Target, a universal stress protein from Nitrososphaerota (possibly one domain of it): MGLFENILVPIDGSSTSLRALNSAIEIAQMSGAEITILHVIPAVEESVKTRVAKFEKQLEQQGKDILDDAAVVAKKQKIKYKTSLVRDSPGHAIVRLAKKGKFDHVVMSTTGAGSAKDDMLGSVSNYVVHKAEIPVYLIR

Starting design, an 82-residue minibinder: MEEVINLRKFKAKGKGDRVIYAIIYKRPGYFEIEVYDEGGPTGVFVVYNEKQVEEVLELLLKLAKRRNLSFVVVEVEARRER

Predicted complex (target, then binder):
Amino acid sequence: MGLFENILVPIDGSSTSLRALNSAIEIAQMSGAEITILHVIPAVEESVKTRVAKFEKQLEQQGKDILDDAAVVAKKQKIKYKTSLVRDSPGHAIVRLAKKGKFDHVVMSTTGAGSAKDDMLGSVSNYVVHKAEIPVYLIR
Amino acid sequence: MEEVINLRKFKAKGKGDRVIYAIIYKRPGYFEIEVYDEGGPTGVFVVYNEKQVEEVLELLLKLAKRRNLSFVVVEVEARRER
């Protein structure tokens, strides 16, 4: 109902994504919102999964570490939070979760790891702004 | 159905000359609210109606008061501001 009750916060461990997390935490401190801190592990095709299984386990562990670090920050700030690790493409995961209707808005960085530096919006944030159909706060 | 946003209720005077300011752009079908502080642009809200604009402004006003900063809002209607 209100814009600041349930917030989705995608992070990838980059400094820009962590600035987005800190902004979302401050919003939660002022509003009482619950934040869901999301990390997305790239999905791979079934045909190659066996050949890259070690790499996928490394990505899963890195994602868990990213979320654990974020949880330490959120816990210290005494806000309501959850963490979520999903396997998908980042833009698709964010839009899918937004469309399930359980979030009021998304807080995310304008760029992520691997995004072109000269873009105003990275490919993930651009996709989300155009597809999510709920408000988005883009952190520079 | 949503009325003109009363921007006068979204202001604060803090200590010194430090400011959070918001610039509201009305676009076809949505609004952008650019947020700035002393370090420059901090972010952009993309929202879809005047009630959401007001909710953002209320949040930014709270943020400014919490940081003891002034808060200034500008609505950009290019035909009036320029």

The site was the target's last strand, V136 to I139, with its flanking loops, the N-terminal L3 and F4, and the helix bearing E26, I27 and M30. Binder strand 3 paired with the target through backbone hydrogen bonds from T42, V44 and V46, while binder helix 1 lay across target L3, F4 and M30. All structures and binding effects described here were computed, not measured.

## Design 1

With F45Y, V46A, L59M and R66L, the modelled interaction got much weaker. Y45 kept target Y137 but lost F4, M59 lost target I27 and M30, and L66 could not replace the arginine's hydrogen bond to target Q29. A46 gained target V129, but overall the hydrophobic contact thinned. The starting sequence remained the working design.

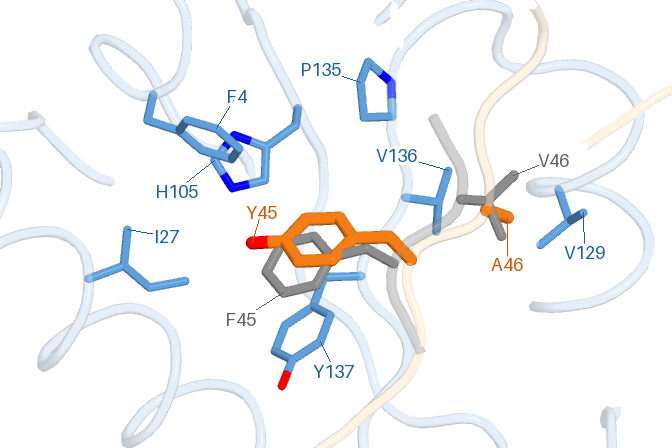
F45Y and V46A near target F4, V129 and Y137, with old side chains gray, new ones orange and target residues blue. Only one of the repeated predictions is pictured each time, with dashes for its possible hydrogen bonds; the description keeps to bonds found in a majority of the models.

## Design 2

V44M, F45W and V56D came out far behind in the prediction and were dropped. M44 preserved the backbone bond to target L138, but the larger W45 traded target F4 for I27. D56 put a charge beside target F4, probably a poor setting for it, and binder E55 lost its hydrogen bond to the target's L3 backbone.

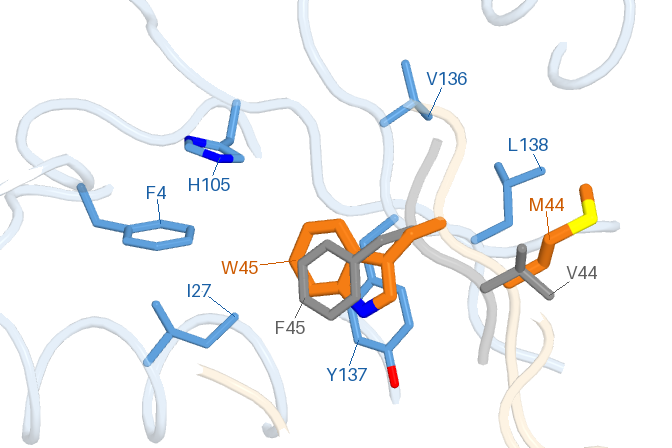
F45W and V44M beside target F4, I27, Y137 and L138.

## Design 3

The calculation strongly disfavored G43A, Y48M, V56P and L59I, so none was kept. M48 lost target P135, I59 exchanged target M30 for Y137, and binder F45 left target F4. P56 reached target Y137, but proline lacks a backbone NH and may have strained helix 1.

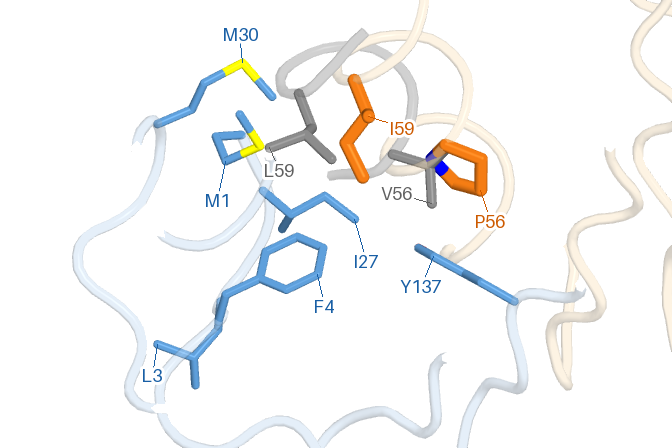
L59I and V56P with target L3, F4, I27, M30 and Y137.

## Design 4

V44I, F45V, V47I and Y48F had a large negative predicted effect and were discarded. No reliable placement emerged, so the new contacts were unknown. The most drastic chemical change removed the ring at 45 that had met target F4 and Y137, though it was not isolated.

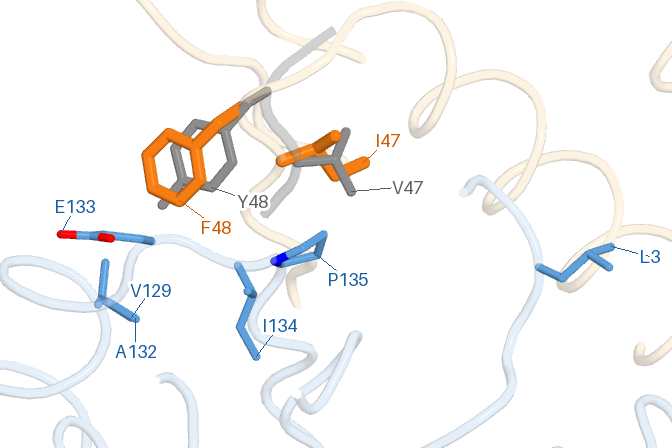
Y48F and V47I near target E133, I134 and P135.

## Design 5

The set V44T, E55D, L59A and L63K was far inferior by the score and was rejected. The binder's position became too uncertain to interpret. Shortening E55 and L59 plausibly withdrew side chains that had reached target L3, F4, I27 and M30.

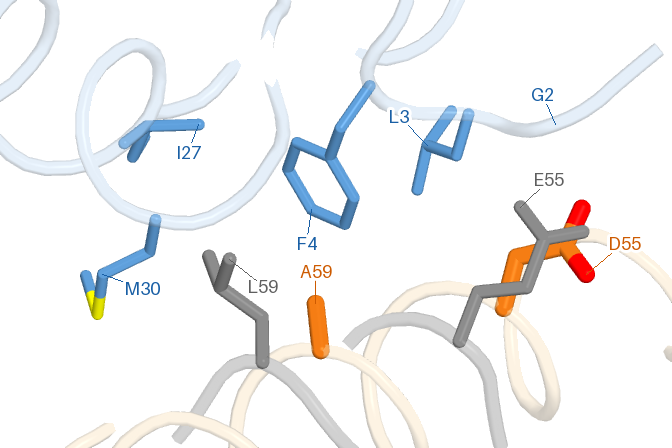
E55D and L59A facing target L3, F4, I27 and M30.

## Design 6

P41L, F45Y, V47F and Y48P fell far behind in the prediction, leaving the working design unchanged. Again there was no trustworthy complex. Binder V47 and Y48 had both rested against target P135, and a bulky ring followed by a proline may have fitted that corner poorly.

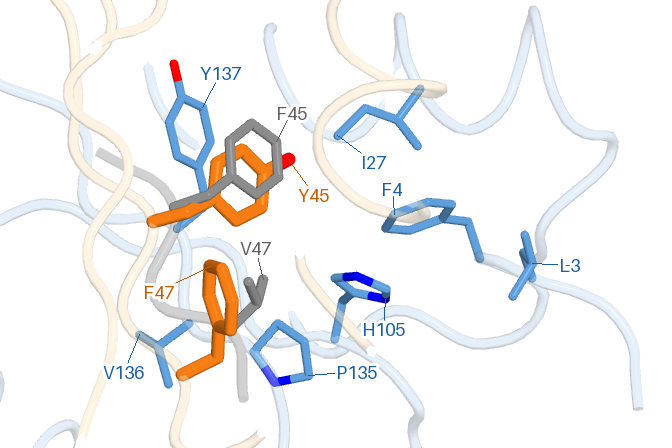
F45Y and V47F near target F4, P135 and Y137.

## Design 7

The calculation favored P41L, V46I and L63D, and this became the working design. L41 still touched target R140, and I46 kept the backbone bond to target V136. D63 held target M30 but lost E26, perhaps through charge repulsion, and binder R67 lost its salt bridge to that glutamate. These contacts did not explain the gain.

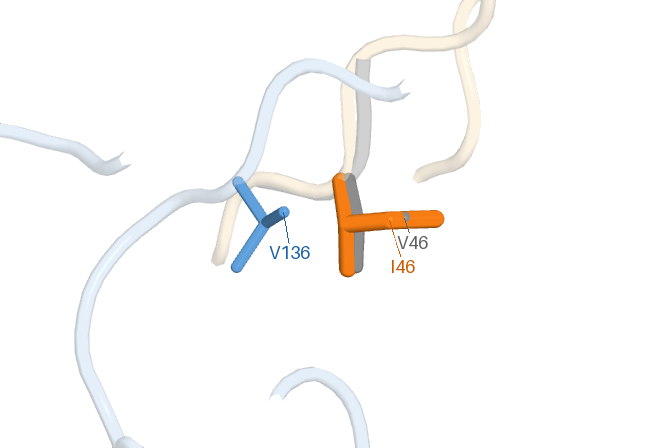
V46I beside target V136.

## Design 8

After T42V, Y48F, D63I and V72K, the modelled interaction got stronger, and all four were carried forward. I63 touched both target E26 and M30, and binder R67 regained its salt bridge, consistent with removing a competing negative charge. V42 kept the backbone bond to target R140, although binder L41 slipped off that residue. F48 retained target E133, I134 and P135, and K72 made no lasting contact. No single swap could be credited.

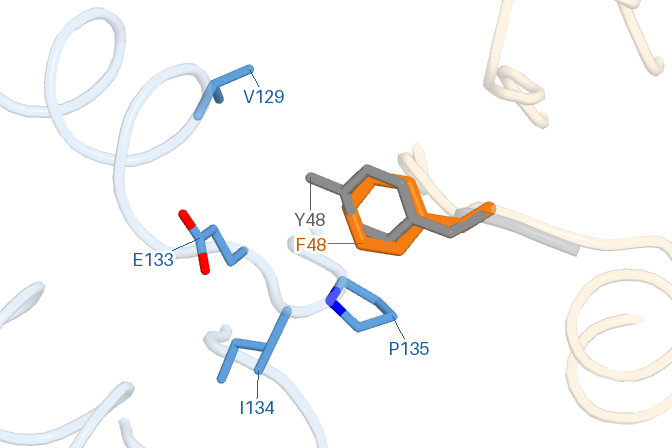
Y48F against target E133, I134 and P135.

## Design 9

V44Y, K51R, Q52Y and I63V were inferior by the score and were not adopted. Y44 added side-chain contact with target L138, Y52 settled against target L3 and P135, V63 kept its partners, and R51 stayed clear of the target. The added contacts left the decline unexplained.

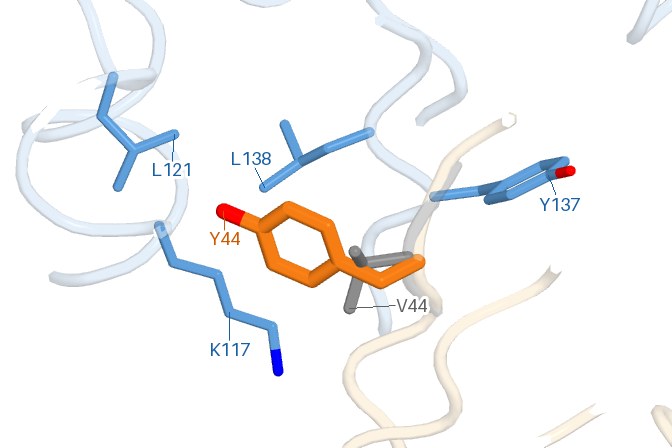
V44Y near target K117, L121 and L138.

## Design 10

The predicted effect of G43L, F45V, V47M and I63N was strongly negative, and they were dropped. L43 reached target Y137 and M47 kept P135, but the smaller V45 lost target F4 and N63 lost E26. Binder F48 also left target P135, and binder E55 lost its hydrogen bond, suggesting a shift across the interface.

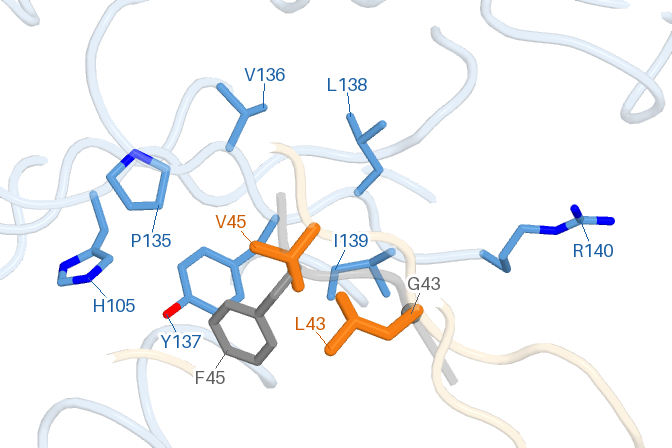
F45V and G43L along target P135 to R140.

## Design 11

R8S left the prediction essentially level and was not kept. Neither side chain at this binder loop position engaged the target consistently.

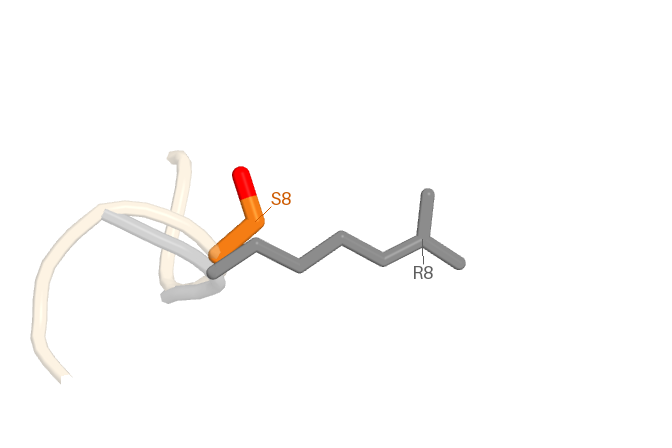
R8S, with no target residue close enough to draw.

## Design 12

E34D, V35I, V56M and I63H were heavily disfavored by the calculation and set aside. I35 and M56 both pressed against target Y137, M56 also met F4, and binder F45 gained neighbors. However, H63 lost target E26 and binder I46 lost V129. The extra bulk may have crowded a region that was already filled.

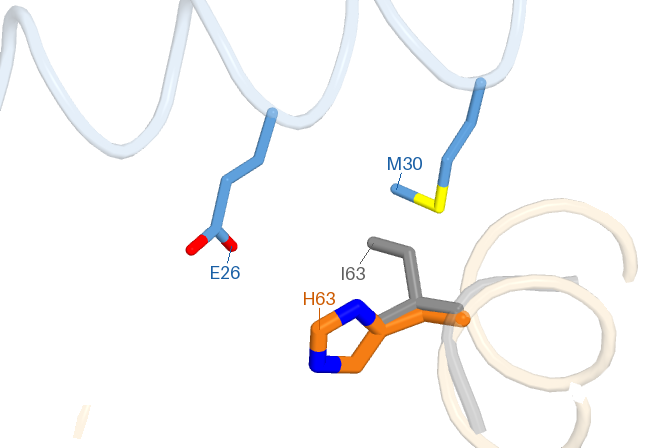
I63H beside target E26 and M30.

## Design 13

L59M scored about even with the working design, which stayed as it was. Methionine, also hydrophobic and similar in size, covered the same target F4, I27 and M30. This swap alone was therefore unlikely to explain design 1, though the background differed.

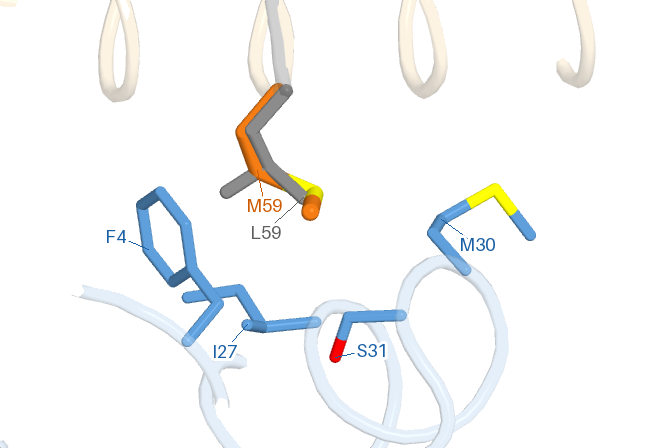
L59M among target F4, I27 and M30.

## Design 14

With E34F, the modelled interaction got weaker, so the glutamate stayed. Neither residue at this position on binder strand 2 held a target contact, leaving the cause unclear.

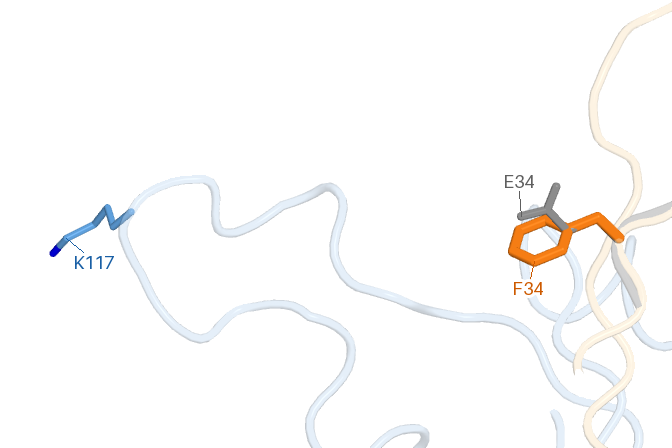
E34F near target K117.

## Design 15

G43M, I46W and K51M came out far behind in the prediction and were discarded. W46 kept target V129 and the bond to V136, M43 only grazed the target strand, and M51 stayed out of contact. Binder F45 and L59 both lost target F4, and binder E55 lost its hydrogen bond. Larger side chains on strand 3 may have displaced the binder.

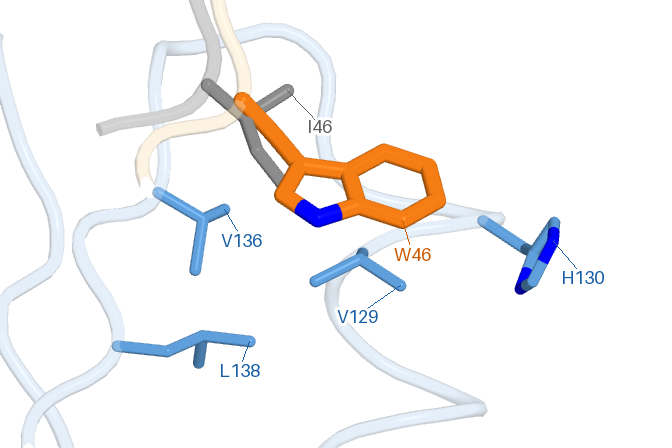
I46W beside target V129, H130, V136 and L138.

## Design 16

F45Y, F48L and Q52E had a negative predicted effect and were rejected. As in design 1, Y45 kept target Y137 but lost F4, suggesting that a hydroxyl suited this hydrophobic spot poorly. L48 only brushed the target's E133 to P135 loop, which the phenylalanine had covered, while E52 gained target P135.

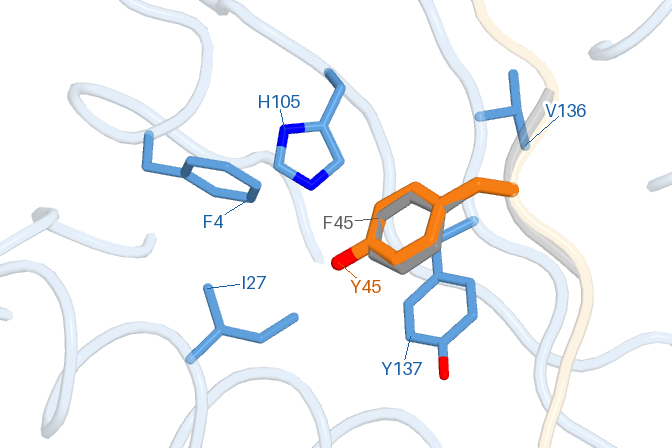
F45Y near target F4, I27 and Y137.

## Design 17

Y21K came out ahead in the prediction and joined the working design. Position 21, on binder strand 1, had no persistent target contact before or after. Binder L41 regained target R140, but any link to the swap was presumably indirect.

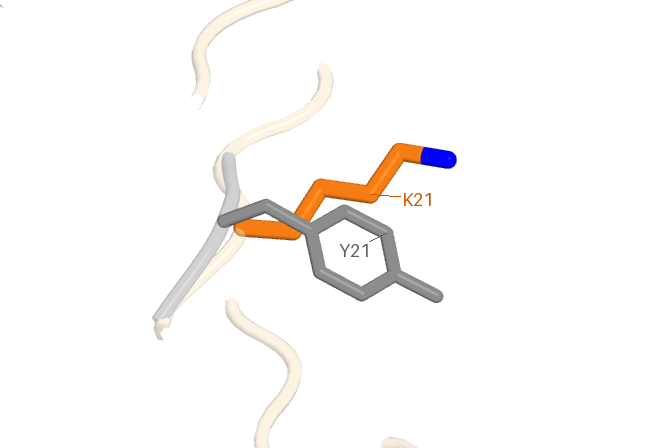
Y21K, with no target residue within drawing range.

## Design 18

V35A, G43Y, F45Y and F48L were far inferior by the score and were dropped. The complex was too uncertain to yield contacts. The design repeated two swaps from design 16 and put a large ring at 43, where glycine had lain close to the target strand.

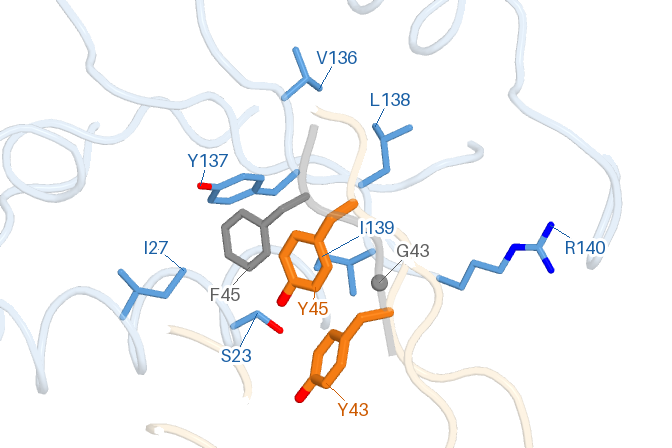
F45Y and G43Y near target I27, Y137, L138 and I139.

## Design 19

I46V, F48Y, N68K and V73A made little difference to the modelled interaction and were not adopted. V46 lost target V129 but kept its backbone bond, and Y48 lost target E133 but kept I134 and P135. K68 and A73 remained off the interface. Neither of the lost contacts appeared essential.

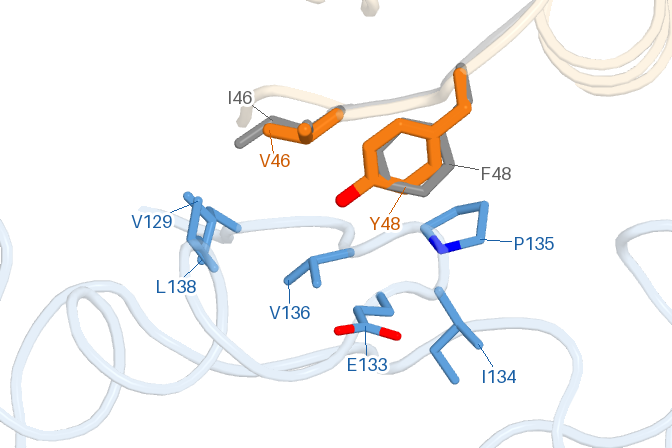
F48Y and I46V beside target V129 and E133 to V136.

## The resulting design

Design 17 was the best overall, carrying Y21K, P41L, T42V, V46I, Y48F, L63I and V72K. Its interface was confidently modelled, and it stood far ahead of the start in the prediction.

Final sequence: MEEVINLRKFKAKGKGDRVIKAIIYKRPGYFEIEVYDEGGLVGVFIVFNEKQVEEVLELLLKIAKRRNLSFKVVEVEARRER

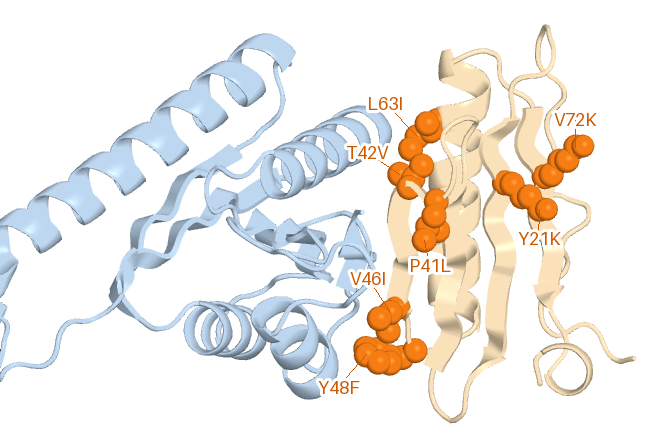
The final complex, with the target pale blue, the binder pale orange and side chains that differ from the start as orange spheres.

## What this target wants

The predictions favored a paired strand backed by a hydrophobic cluster. Binder positions 42, 44 and 46 bonded to the backbones of target R140, L138 and V136, with valine or isoleucine at each in the best design. Phenylalanine at 45 bridged target F4 and Y137, V47 met target P135, and either phenylalanine or tyrosine at 48 covered target I134 and P135.

On the binder's helix, the favored arrangement had E55 bonding to the target's L3 backbone and leucine or methionine at 59 against target F4, I27 and M30. Isoleucine at 63 touched target E26 and M30 while leaving R67 its salt bridge to E26, although aspartate there also appeared in one improved design.

The predictions argued against replacing binder F45, G43, V47 or V56. Every design that did so fell behind, though always with other swaps present, and each modelled replacement of F45 lost target F4. Added bulk often made new contacts without a predicted benefit, and positions outside the interface, such as binder 21 and 34, could still move the result either way.